# Feeding a pocket, a proline and an acidic rim: a minibinder against a pseudouridine synthase

This site asks for two kinds of chemistry at once. The surface has greasy side chains that need covering, but acidic residues sit right beside them, along with loop backbone and polar groups that lose their water when a binder lands. A binder that is only oily wastes the charges, and one that is only polar leaves the greasy patch exposed.

The target is a pseudouridine synthase from a Porticoccaceae bacterium, possibly just one domain of it. The binder is a 64-residue minibinder. The poses and binding changes below all come from a structure prediction model, which scored the interface of each variant; nothing here was measured.

Target: MDKHSKLASLLTVVTNELHTMGVWQEQQPAPEALASVEPFAVDQLSFTQWLQFIFIPRMNQLIETESPLPQSCSIAPMAEQSFKADGRDFADSAALVAHLAAIDQLLTEC

Starting binder: SNYAYYGQAPVEAYRRLLKKIKRAKKRGEKYKKLAKLAIVALKKAFPGDPEADEIIKELEELLQ

Predicted structure:
């Protein structure tokens, strides 16, 4: 499988895990929050909101348009730290963090 | 530039975020989560970068 197809599969796995964790939202965040210019929208969004409303849609767009993917990505460490800061039980988030690490590895390899 | 997409932001974006975190601390607003997340992001994105290391040092001082 090429890198775009592998990423599409991983994004599906991440999406399914967000549903399993009960954090997938029907309601979109406020337009101001979605317009954050900070890394990971860290000032406006929770990490799972950033995944659902920013990262996944953007990666799917790049896949759909066959556009170049990011050359590097370090979202798993950010997820782990954000969940720790929010007091989320490690057991609840461990699968998600592992899937994000697979995305990090995929995007970082040449 | 929409740095929120990939977490791929230049060091300048983290300098801007540092100022925002300092302002939050002075106003008595929550700032420690943002500071800790910024440190993780800088260490991963800019290993060995002197400018990033300066920003990390300032963030760590805010957390003391």
């Amino acid at each position: 499988m090429d890198k775009h197809s592998k990423l599409a599969s991983l994004l599906t796995v991440v999406t399914n895990e967000l549903h399993t964790m009960g954090v997938w939202q029907e309601q979109q965040p406020a337009p101001e929050a979605l317009a954050s210019v900070e890394p990971f929208a860290v000032d406006q969004l929770s990490f799972t909101q950033w995944l659902q409303f920013i990262f996944i849609p953007r990666m799917n767009q790049l896949i759909e348009t066959e556009s170049p993917l990011p050359q590097s990505c370090s979202i798993a460490p950010m997820a782990e730290q954000s969940f720790k800061a929010d007091g989320r039980d490690f057991a609840d988030s461990a699968a998600l963090v592992a899937h994000l690490a697979a995305i990090d590895q995929l995007l970082t390899e040449c | 530039s929409n740095y929120a997409y990939y977490g791929q932001a230049p060091v300048e974006a983290y300098r801007r975020l540092l100022k925002k975190i300092k302002r939050a601390k002075k106003r008595g607003e929550k700032y420690k989560k943002l500071a800790k997340l910024a440190i993780v992001a800088l260490k991963k994105a800019f290993p060995g970068d002197p400018e990033a290391d300066e920003i990390i040092k300032e963030l760590e001082e805010l957390l003391q």

In the starting model, the binder's N-terminal loop lay near target residues W50, R58 and S72. Helix 1 ran past P39, E38 and D43, and helix 2 covered V42, P77, M78 and Q81. Each step below was compared with the template, meaning the best design so far.

## The middle of helix 2 and the acidic rim

Step 1 was L37E. In the template, L37 sat mid-helix 2 against the target's V42, M78, Q81 and S82. Logged L37E: affinity for the target was predicted to worsen, and by a lot, so the template stayed as it was. The model gave no placement of E37 firm enough to read contacts from. The likely problem is a negative charge where a greasy side chain had been covering V42 and M78.

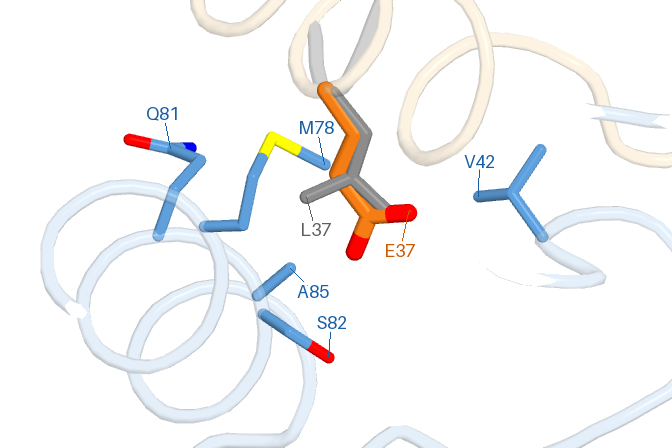
Close-up of L37E laid onto the earlier design's pose, with the old side chain in gray, the new one in orange and target residues V42, M78, Q81, S82 and A85 in blue. Throughout, dashed lines are the polar contacts of just the one model drawn; only those that persist from model to model count as bonds in the text.

Step 2 was K20F. K20, on helix 1, made salt bridges with the target's E38 and D43. Binding with K20F was predicted to worsen, and the template was kept. The pose was too uncertain to show what F20 touched. Phenylalanine carries no charge, so it could not have replaced those salt bridges, which probably accounts for the loss.

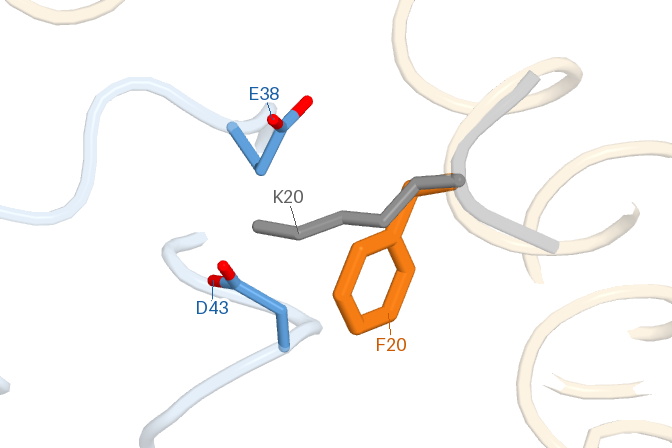
Close-up of K20F laid onto the earlier design's pose, with target residues E38 and D43.

Step 3 was Y5E/L37E. Y5, in the N-terminal loop, rested against the target's I54 and R58, while L37 had the contacts described in step 1. If you made Y5E/L37E in this binder, binding to the target was predicted to go down sharply. The template did not change, and again no trustworthy contacts emerged. L37E had already done badly alone, so this pair says little about Y5.

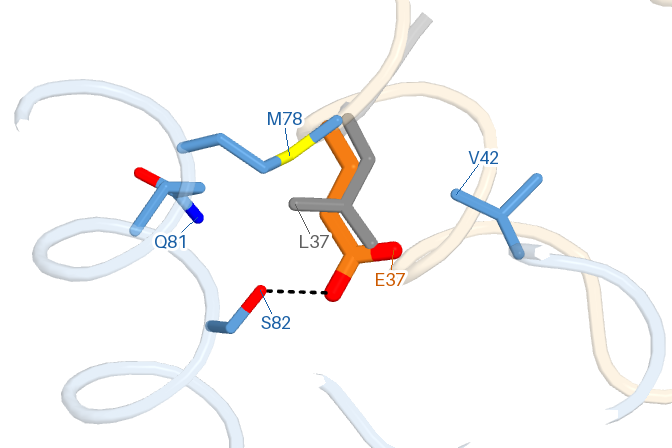
Close-up of L37E from the Y5E/L37E variant, with target residues V42, M78, Q81 and S82.

## Helix 1 along P39 and V42

Step 4 was Y14I. Y14 sat on helix 1 with its ring against the target's P39. Logged Y14I: affinity for the target was predicted to worsen by a wide margin, leaving the template in place. The new side chain's position was not predicted with confidence. Isoleucine is greasy but has neither the ring nor the hydroxyl of tyrosine, and losing one or both may be what hurt.

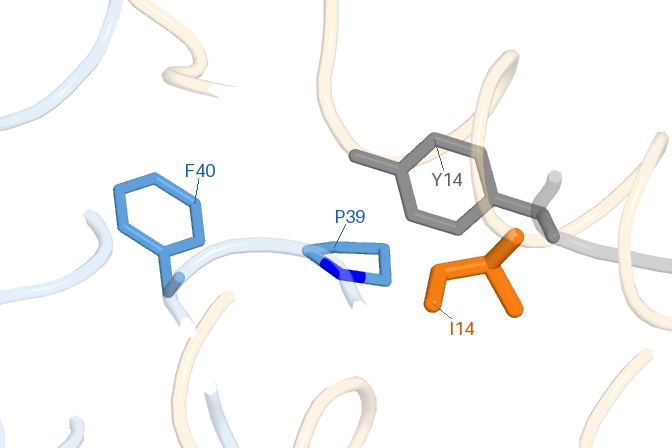
Close-up of Y14I, with target residues P39 and F40.

Step 5 was Y14F/L17A. Y14 again covered P39, and L17, one turn further along helix 1, touched the target's E38 and V42. Binding with Y14F/L17A was predicted to worsen greatly, and the template carried on unchanged. No dependable contacts could be assigned. Alanine is much smaller than leucine and would cover less of V42, but the two mutations came together, so the loss can't be divided between them.

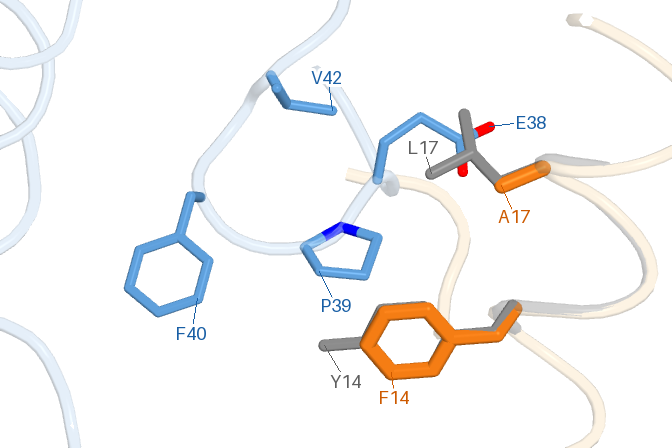
Close-up of Y14F/L17A laid onto the earlier design's pose, with target residues E38, P39, F40 and V42.

Step 6 was L17F, at the same spot beside E38 and V42. If you made L17F in this binder, binding to the target was predicted to go down, so the template held its place. The model was unsure where F17 went. A bulkier ring may simply not suit the space that leucine filled, though without a firm pose that is a guess.

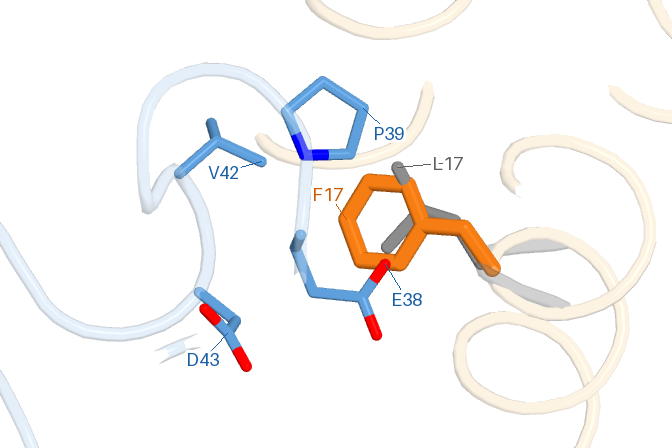
Close-up of L17F, with target residues E38, P39, V42 and D43.

## Small changes around V42, P39 and P77

Step 7 was L34I. L34, on helix 2, lay against the target's V42. Logged L34I: affinity for the target was predicted to improve, and the variant became the new template. I34 kept V42 and also reached D43. The two side chains are equally greasy and the same size, so the gain probably comes from isoleucine's different shape.

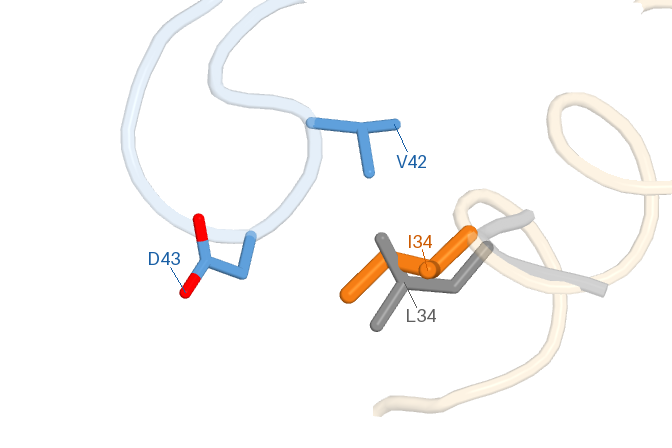
Close-up of L34I, with target residues V42 and D43.

Step 8 was Y14F, now on its own. Y14 still sat against P39. Binding with Y14F was predicted to worsen, and the I34 template remained. F14 kept its contact with P39. Y5 shifted towards M59 and P70 and away from I54, while A4 lost both its contact with A41 and its backbone hydrogen bond to W50. Only a hydroxyl was removed, so that group seems to matter, although no listed contact shows how.

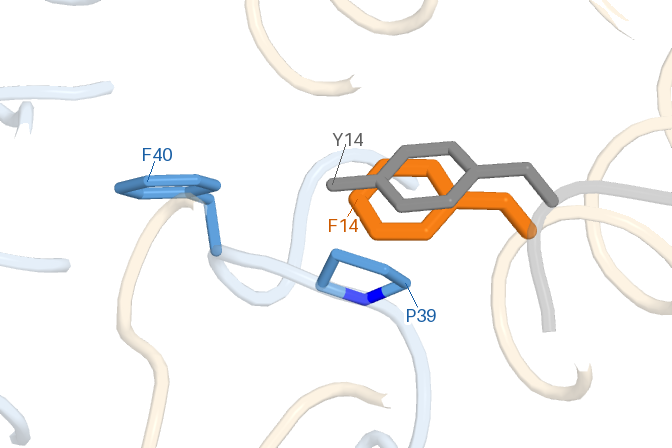
Close-up of Y14F, with target residues P39 and F40.

Step 9 was K44H. K44, further along helix 2, touched the target's S74 and P77. If you made K44H in this binder, binding to the target was predicted to go down, and the template stayed put. H44 held on to P77 but lost S74, and elsewhere Y6 lost its hydrogen bond to R58. Histidine is shorter than lysine and mostly uncharged, which may explain the reduced reach.

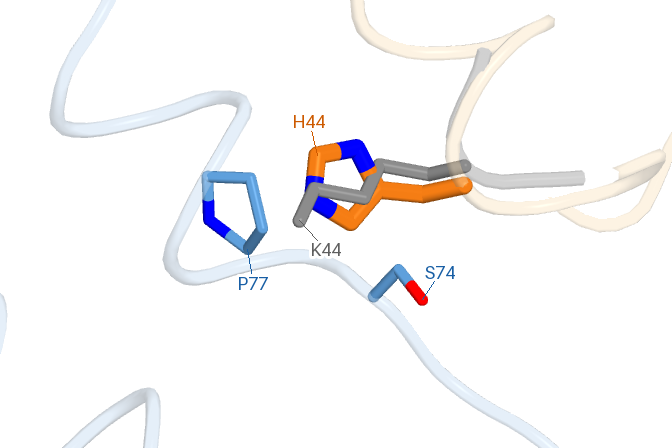
Close-up of K44H, with target residues S74 and P77.

## The N-terminal loop near S72 and R58

Step 10 was Q8L. Q8 sat in the loop, with its side chain hydrogen-bonded to the backbone of the target's S72. Logged Q8L: affinity for the target was predicted to worsen severely, so the template was retained. L8 still touched S72, and C73 as well, but the hydrogen bond was gone. Leucine's side chain can't form one, and that is the likeliest cost.

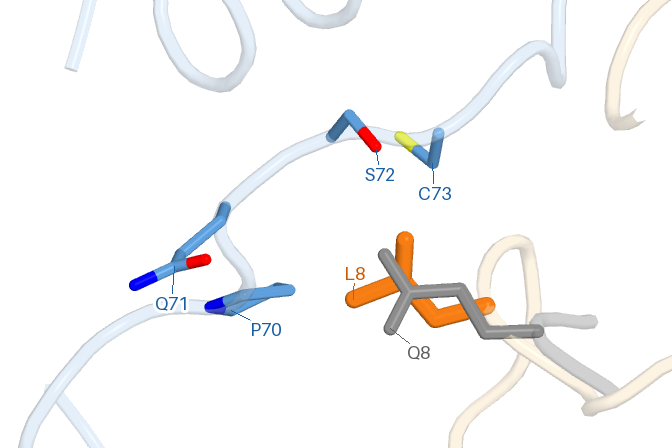
Close-up of Q8L, with target residues P70, Q71, S72 and C73.

Step 11 was Y6L/R16Y. Y6 hydrogen-bonded to the target's R58 and lay against R58, M59, L62 and P70, while R16 on helix 1 made a salt bridge with E38. Binding with Y6L/R16Y was predicted to worsen heavily, and the template was unchanged. The whole pose moved. L6 met only F55 and P70, and Y16 made little more than glancing contact with E38. Both mutations gave up a polar or charged interaction, and nothing here separates their effects.

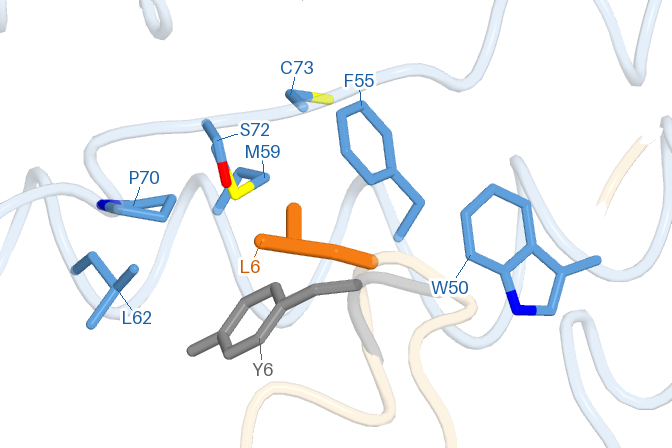
Close-up of Y6L from the Y6L/R16Y variant, with target residues W50, F55, M59, L62, P70, S72 and C73.

## Loop and helix 2 together

Step 12 was A9Y/L37F. A9, in the loop, made a small contact with P39, and L37 covered V42, M78, Q81 and S82. If you made A9Y/L37F in this binder, binding to the target was predicted to go up, and this pair became the template. Y9 covered P39 and F40, and its side chain hydrogen-bonded to F40's backbone. F37 touched F40, V42, F47 and M78, giving up Q81 and S82. R16 also gained a hydrogen bond to the backbone of V37, while A4 lost its contacts with A41 and W50. Larger aromatic side chains probably covered more greasy surface, but the credit belongs to the pair.

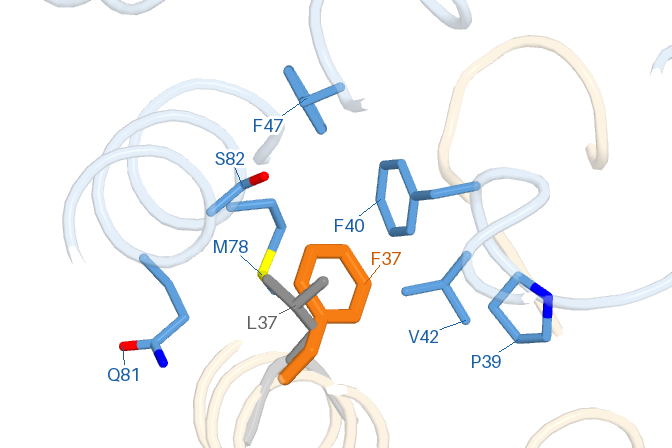
Close-up of L37F from the A9Y/L37F variant, with target residues P39, F40, V42, F47, M78, Q81 and S82.

Step 13 was K33M/F37V. K33, on helix 2, touched A85, hydrogen-bonded to its backbone and made a salt bridge with D86. F37 had the four contacts just described. Logged K33M/F37V: affinity for the target was predicted to worsen markedly, and the template survived. M33 kept only A85, and V37 kept only V42 and M78. One mutation removed a charge and the other removed bulk, so either or both could be responsible.

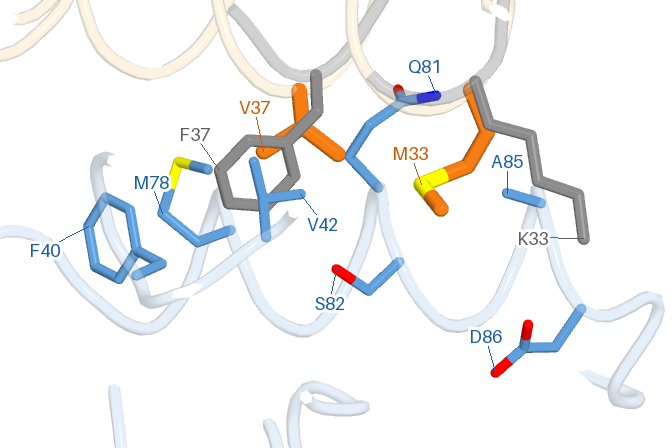
Close-up of K33M/F37V, with target residues F40, V42, M78, Q81, S82, A85 and D86.

Step 14 was Q8E/K44H. Q8 hydrogen-bonded to S72 through both its backbone and its side chain, and K44 now touched only P77. Binding with Q8E/K44H was predicted to hold at about the same level, so the template was not replaced. E8 kept both hydrogen bonds and H44 kept P77, though R16 lost its bond to V37's backbone. Glutamate, like glutamine, can hydrogen-bond, which fits the lack of change. A small cost from one mutation could still be hidden by the other.

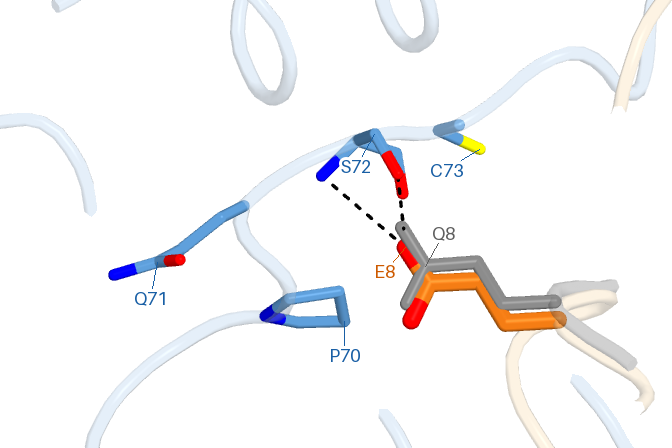
Close-up of Q8E from the Q8E/K44H variant, with target residues P70, Q71, S72 and C73.

## The start of the chain, and Y14 again

Step 15 was A4D. A4, near the start of the loop, had no lasting contact with the target in this template. If you made A4D in this binder, binding to the target was predicted to go up, and D4 joined the template. D4 made no lasting contact either, and Y5 and Y6 lost a few of theirs, to I54, R58 and L62. The contacts don't explain this gain.

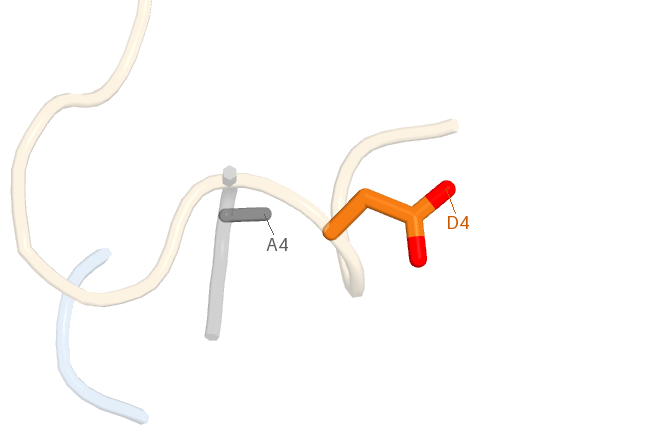
Close-up of A4D, with the old binder laid onto the new pose and no target residue close enough to be drawn.

Step 16 was Y14F, tried in the newer template, where Y14 still rested on P39. Logged Y14F: affinity for the target was predicted to worsen, this time by a large amount, so the template stood. F14 kept P39, and Y5 regained R58. As before, the missing hydroxyl is the only chemical difference, and the contacts don't reveal its role.

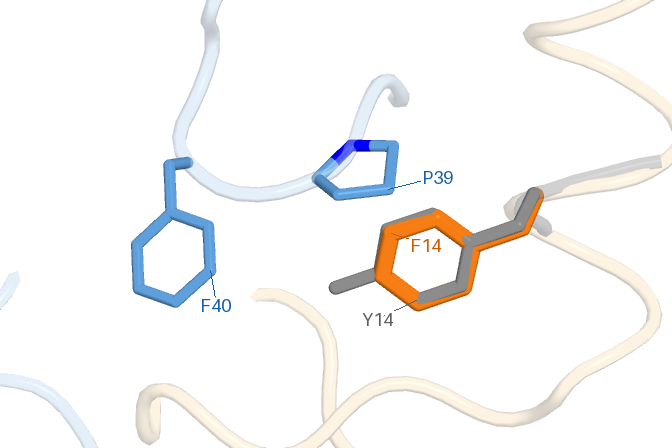
Close-up of Y14F in the later template, with target residues P39 and F40.

The best design overall was therefore the template from step 15, carrying A4D/A9Y/L34I/L37F. It was predicted to bind far better than the starting binder, with a confidently modelled interface.

Final binder: SNYDYYGQYPVEAYRRLLKKIKRAKKRGEKYKKIAKFAIVALKKAFPGDPEADEIIKELEELLQ

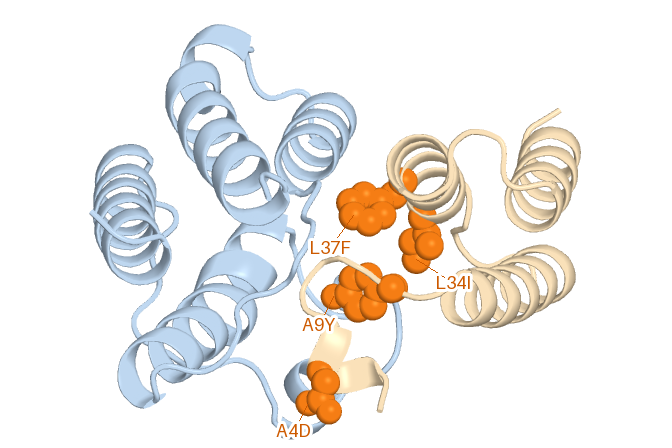
The whole final complex, with the target in pale blue, the binder in pale orange and the side chains that differ from the start shown as orange spheres.

## What this site asks of a binder

The predictions favor a greasy center on helix 2. Position 37 wants a large hydrophobic side chain over the target's V42 and M78. Phenylalanine did well there alongside A9Y, glutamate failed alone, and valine failed alongside K33M. Position 34 favors isoleucine over leucine.

On helix 1, position 17 favors leucine: phenylalanine was worse, and alanine failed only in company with Y14F. Position 14 wants tyrosine against P39, since isoleucine and phenylalanine each lost ground, and the value of the hydroxyl remains unexplained.

Around that core, positive charge suits the acidic rim. K20 faces E38 and D43, and replacing it with phenylalanine hurt. R16 facing E38 and K33 facing D86 look worth keeping, though each was changed only together with another residue.

In the loop, position 8 needs a side chain that can hydrogen-bond to S72, so leucine is one to avoid, while glutamate looks tolerable. Y6 is best left alone, given its hydrogen bond to R58, and tyrosine at position 9 looks useful beside P39 and F40. At position 44, lysine is the safer choice, as histidine was worse alone and neutral with Q8E. Aspartate at position 4 is favored too, but for no reason the contacts can supply.